# An antibody Fv against a Vairimorpha necatrix homeobox protein

The starting design is an antibody Fv that sits on a largely helical surface of a homeobox domain-containing protein from Vairimorpha necatrix.

Target sequence: MNNFLDDNTLAEALFGLIKLKKENKRYKPRSYTQVKEYVLFHTYERVQWPSLNLVEDLSVLLDLNINSIKWWFQKKRRNMTPEERKNKNCDDVDRKYLLYLYKWANVLNSEKK

Starting design: VH: QVQLLESGAELARPGASVKLSCKASGYTFTYYGMQWVRQRPGQGLEWIGAIELYKGTIRYSQKFKGKATLTADTSSSTASMQLSSLASEDSAVYYCARTSPTNDYWGQGTSVTVSS VL: DIQMTQSPSSLSASLGGKVTITCKANQDIDEFLAWYQHKPGKGPRLLIYYADSLESGISSRFSGSGSGRDYSFSISNLEPEDAATYYCLQRYSTSNTFGGGTKLEIK

Every structure and outcome here comes from a model's prediction, not from an experiment. Binder residues carry H: (heavy) or L: (light), target residues have no prefix, and numbering is sequential along each chain.

At the centre, CDR-H3 places H:P101 among Y38, H42, Y100, L101 and W104. CDR-H1 lies against F41, CDR-H2 reaches Q34 and Y38, and light-chain aromatics surround Y100.

## The aromatic contacts and the CDR-H3 centre

The first mutant is H:Y54->T / L:Y50->L. H:Y54 rests on Y38, while L:Y50 touches K96 and Y100 and hydrogen-bonds to K103. Predicted binding is reduced, so the start remains the working design. The mutant has no reliable placement, perhaps because the smaller side chains cannot cover what the rings do.

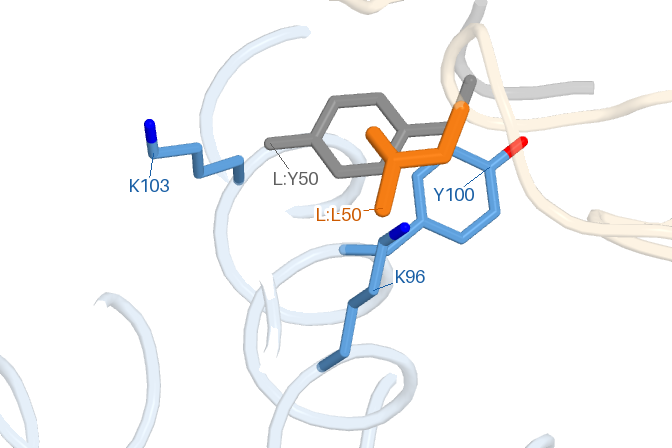
L:Y50->L beside K96, Y100 and K103, with the old side chain gray, the new one orange and target residues blue. Only one of the repeated predictions is pictured each time, with dashes for its possible hydrogen bonds; the discussion ignores those that don't recur across predictions.

In H:Y32->N / H:S100->T / H:P101->G, the original tyrosine contacts F41, H42 and E45, the serine grazes the central site, and the proline sits within it. The modelled interaction gets much weaker, leaving the pose uncertain. Lost packing is a plausible cause, but no single replacement can be blamed.

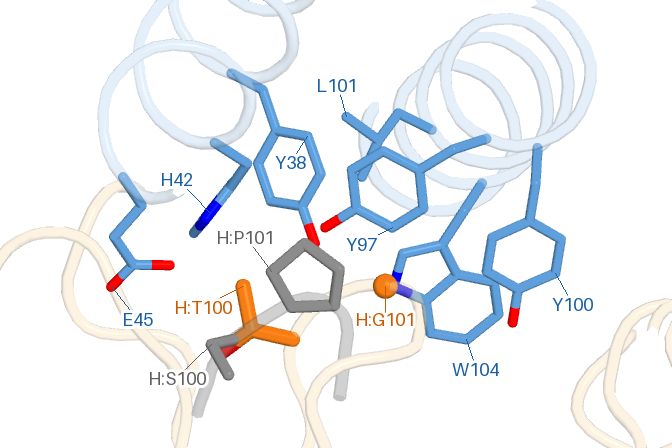
H:P101->G and H:S100->T among Y38, H42, Y100 and W104.

H:P101's neighbour Y100 also meets the framework residue L:Y49, as does Y97. L:Y49->I / L:E55->V replaces that tyrosine and a glutamate salt-bridged to R46. The pair is predicted to be very harmful. No dependable complex emerges, possibly because branched aliphatic groups supply neither a flat ring nor a countercharge.

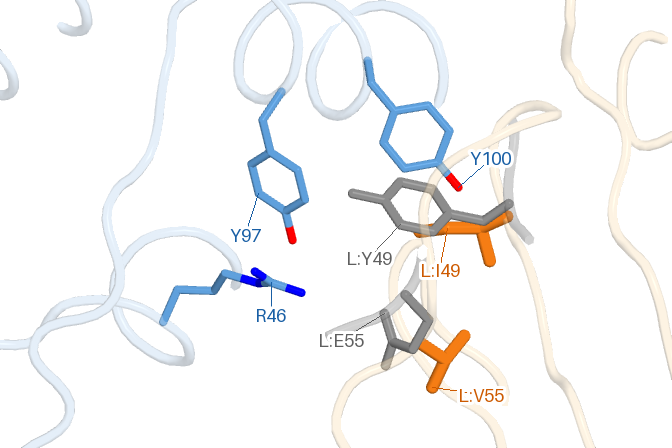
L:Y49->I and L:E55->V with R46, Y97 and Y100.

Next comes H:P101->S / L:F32->P / L:D52->Y. Besides the central proline, it changes a ring touching Y100, K103, W104 and V107, and an aspartate paired with K96 but close to D7. Predicted binding falls sharply, and the orientation is unresolved. Losing the ring and salt bridge may contribute, and proline could distort CDR-L1.

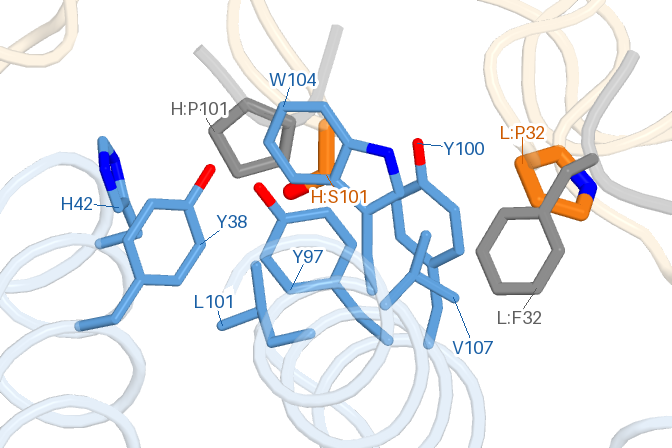
H:P101->S and L:F32->P laid onto the earlier pose, near Y38, Y100, W104 and V107.

H:T99->Y / L:R91->F alters a threonine with no steady contact and an arginine that hydrogen-bonds to Y100 and leans on W104. Predicted binding is essentially unchanged, and the mutant is not kept. H:Y99 reaches W104 and L108, and L:F91 lies against Y100 and W104, so added packing may only offset the lost hydrogen bond.

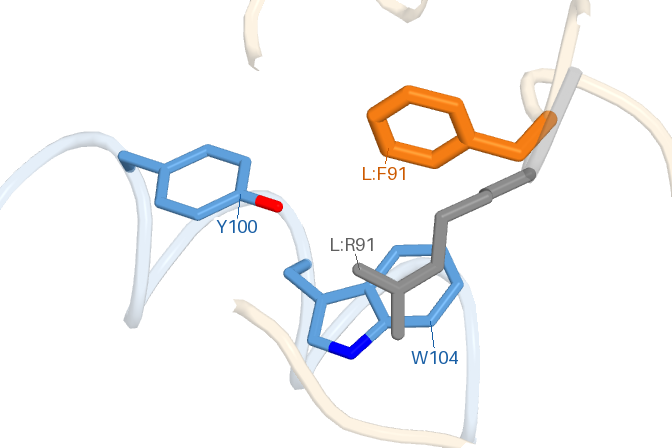
L:R91->F next to Y100 and W104.

L:D30->Y / L:F32->D / L:S53->D changes, respectively, a salt bridge to K103, the ring beside Y100 and W104, and a hydrogen bond to K96. The modelled interaction becomes far weaker, with no settled pose. A carboxylate may be costly to bury among aromatics, although either polar contact could also matter.

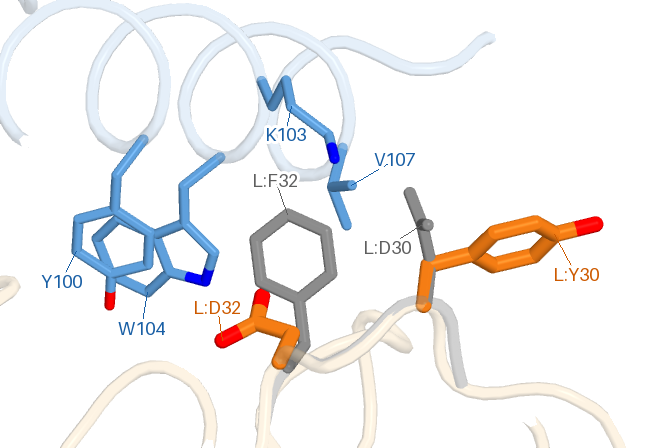
L:F32->D and L:D30->Y laid onto the earlier pose, with Y100, K103, W104 and V107.

## The heavy-chain loops around Y38

H:Y32->E / H:Y54->L replaces the tyrosine hydrogen-bonded to E45 and the one resting on Y38. This is predicted to be strongly harmful. The Fv cannot be placed with confidence; E45 probably repels the new glutamate, and both rings are gone.

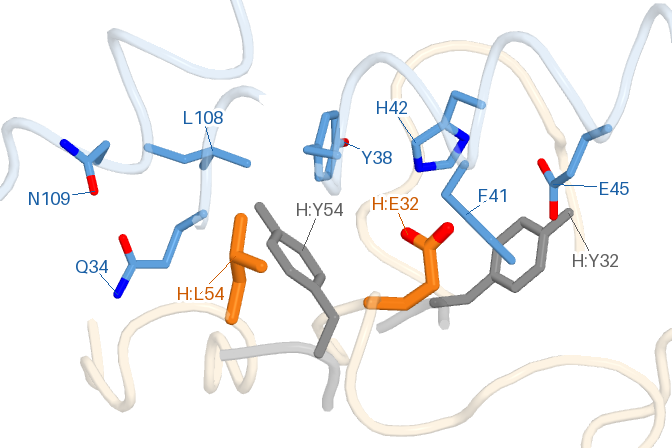
H:Y32->E and H:Y54->L near Y38, F41, H42 and E45.

H:E52->F / H:Y54->F changes a glutamate that only brushes L108 and, again, the tyrosine on Y38. Predicted binding is improved, and this becomes the working design. H:F52 sits against L108, H:F54 covers Q34 and Y38, and CDR-H1 gains contacts with E37, F41 and H42. A nonpolar ring likely suits L108 better than a charge, though the two replacements are not tested separately.

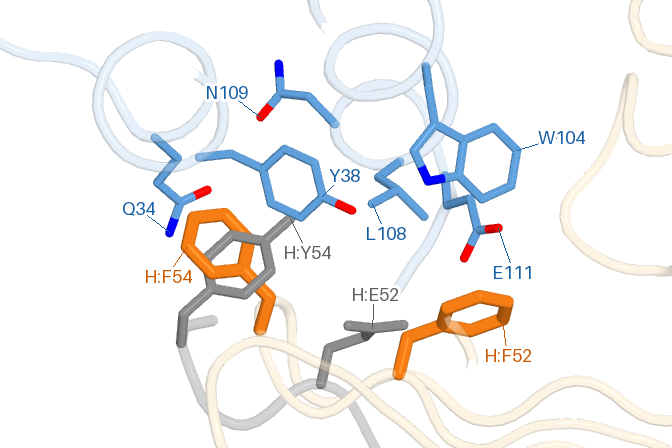
H:E52->F and H:Y54->F with Q34, Y38, W104 and L108.

## The centre and its polar rim

In H:R59->L / H:P101->Y / L:S53->Y, the arginine being replaced pairs with E111 and bonds to the K112 backbone. The proline touches Y38, H42 and L101, and the serine bonds to K96. Predicted binding is greatly reduced, without a trustworthy pose. Tyrosine may crowd the centre while the rim loses polar contacts.

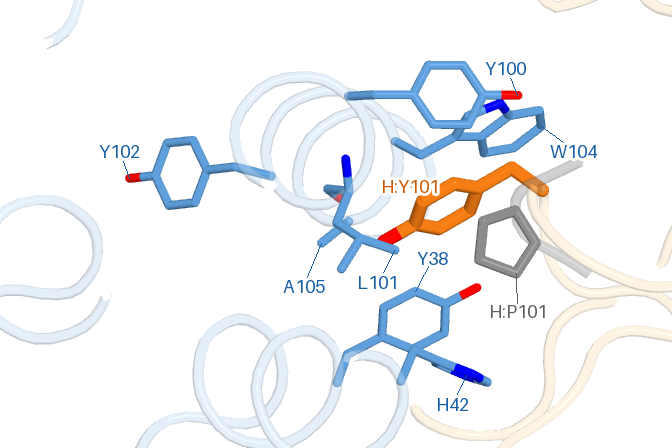
H:P101->Y among Y38, H42, L101 and W104.

H:T57->E / L:R91->H involves a threonine at the fringe of E111 and the arginine on Y100 and W104. It is predicted to be harmless but offers no clear gain, so the working design stays. H:E57 skims L108, L:H91 contacts Y100 and W104, and H:T102 bonds to R46. A ring again appears able to stand in for the arginine.

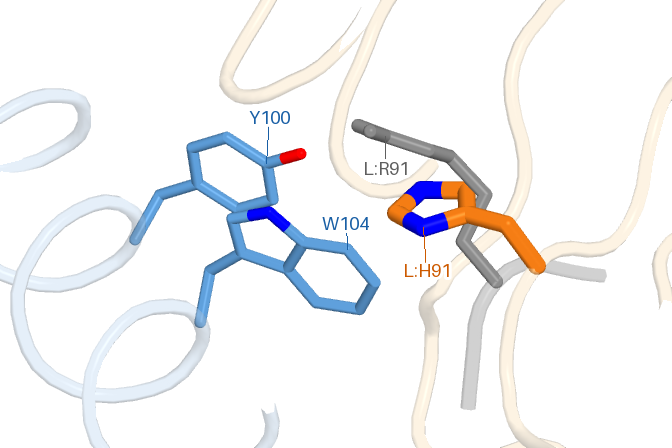
L:R91->H beside Y100 and W104.

L:Y49->P / L:Y50->N replaces adjacent tyrosines on Y100, which also reach Y97 and K103, respectively. The modelled interaction weakens greatly and no clear arrangement remains. As in the earlier mutants at these positions, lost aromatic cover is a likely reason; proline may also strain the backbone.

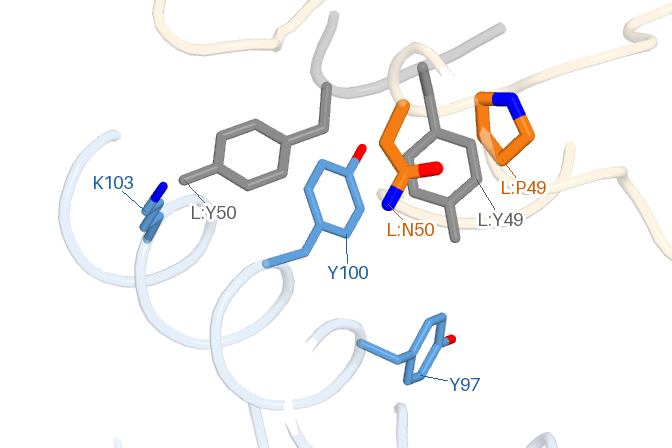
L:Y49->P and L:Y50->N with Y97, Y100 and K103.

With H:Y31->I / L:T94->N, the outgoing tyrosine lies on F41 and bonds to E37, and the threonine bonds to E111. The combination is predicted to be harmful. H:I31 touches F41, H42 and E45 and keeps the backbone bond to H42, but L:N94 scarcely reaches E111. The missing hydrogen bonds to the glutamates may explain the drop.

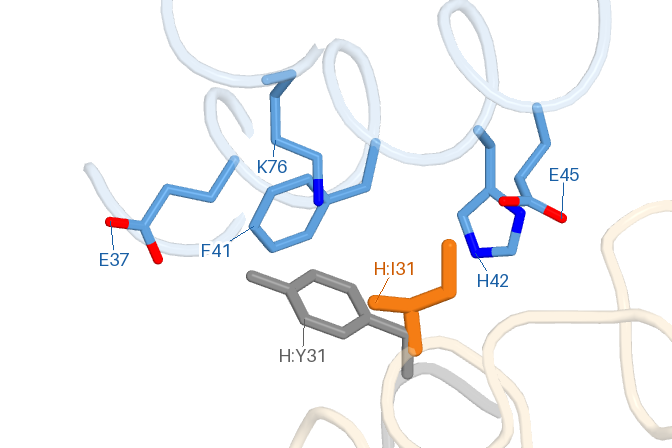
H:Y31->I near E37, F41, H42 and E45.

H:P101->K / L:T94->R exchanges the proline against Y38, H42 and L101, and the threonine bonded to E111. A large reduction in predicted binding follows. The pose is too uncertain to read contacts from, but a long, charged lysine probably fits the largely nonpolar centre poorly.

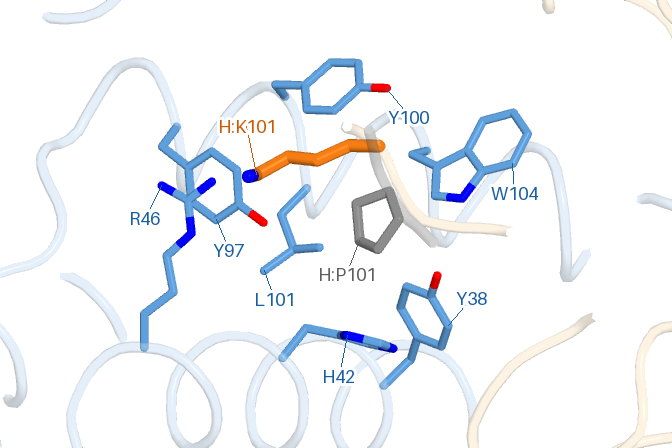
H:P101->K laid onto the earlier pose, among Y38, H42, Y100, L101 and W104.

## CDR-H2 and CDR-H3 along the L108 helix

H:T57->I / H:P101->G changes the threonine grazing E111 and the same central proline. The modelled interaction gets stronger, and both replacements enter the working design. H:I57 lies on L108 and E111, and H:F52 gains W104, while L:F32 loses W104 and V107. H:G101 keeps only the backbone bond to Y100. Extra nonpolar contact at L108 may outweigh the lost packing, and glycine here is evidently tolerable in this setting.

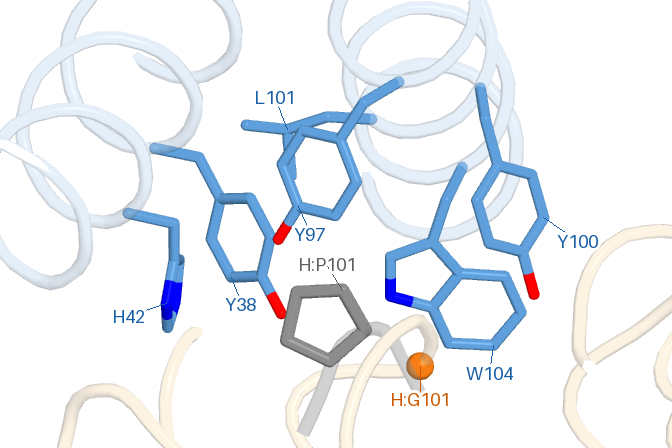
H:P101->G with Y38, H42, Y100, L101 and W104.

H:K55->F / H:G101->P / H:T102->V replaces a lysine bonded to Q34 and N109, the glycine bonded to Y100, and a threonine contacting Y97, Y100 and L101. The set is predicted to be helpful and is carried forward. H:F55 spreads across Q34, Y38, A105, L108 and N109. The restored proline meets Y97, Y100, L101 and W104, and H:V102 touches Y100. Broader packing seems to repay the lost side-chain hydrogen bonds, though each replacement's share is unknown.

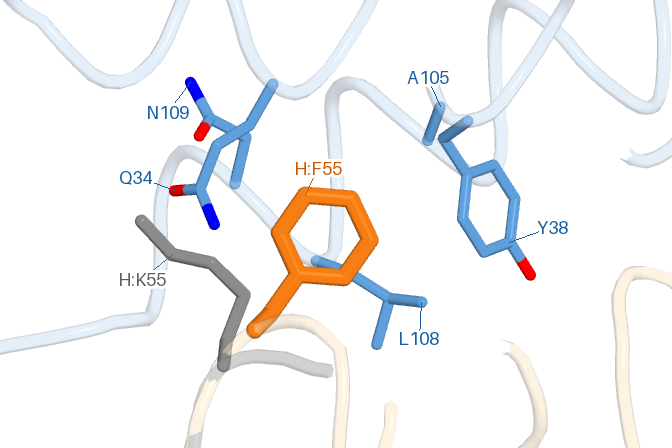
H:K55->F among Q34, Y38, A105, L108 and N109.

## The whole interface

The best design overall is H:E52->F / H:Y54->F / H:K55->F / H:T57->I / H:T102->V, with the original light chain. Its predicted binding is much improved over the start, and its interface is modelled with moderate confidence.

Final design: VH: QVQLLESGAELARPGASVKLSCKASGYTFTYYGMQWVRQRPGQGLEWIGAIFLFFGIIRYSQKFKGKATLTADTSSSTASMQLSSLASEDSAVYYCARTSPVNDYWGQGTSVTVSS VL: DIQMTQSPSSLSASLGGKVTITCKANQDIDEFLAWYQHKPGKGPRLLIYYADSLESGISSRFSGSGSGRDYSFSISNLEPEDAATYYCLQRYSTSNTFGGGTKLEIK

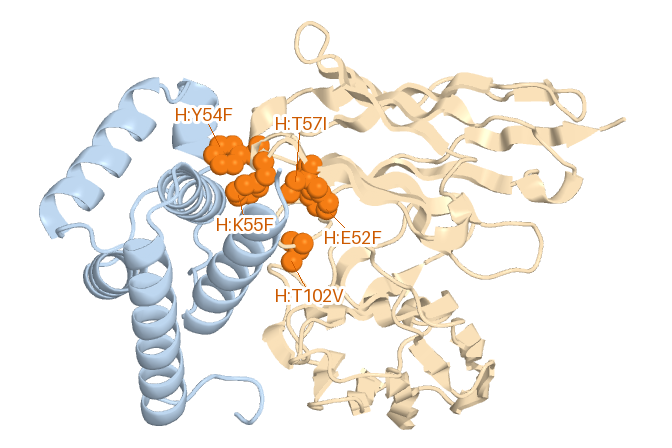
The final complex, with the target pale blue, the binder pale orange and side chains that differ from the start as orange spheres.

The predictions favor a nonpolar CDR-H2 over Y38, W104 and L108, built from H:F52, H:F54, H:F55 and H:I57. At the centre they favor a compact H:101, proline or glycine, whose backbone bonds to Y100. They also favor keeping H:Y31 and H:Y32 on F41, and the rings of L:F32, L:Y49 and L:Y50 around Y100. At the rim, the favored design pairs light-chain acids with R46, K96 and K103, and H:R59 and L:T94 with E111. L:91 appears to accept arginine, phenylalanine or histidine.

Because every mutant combines replacements, these preferences are inferences. They argue against bulky or charged side chains at H:101, acids at H:32 or L:32, and trading the interface rings for smaller residues or proline.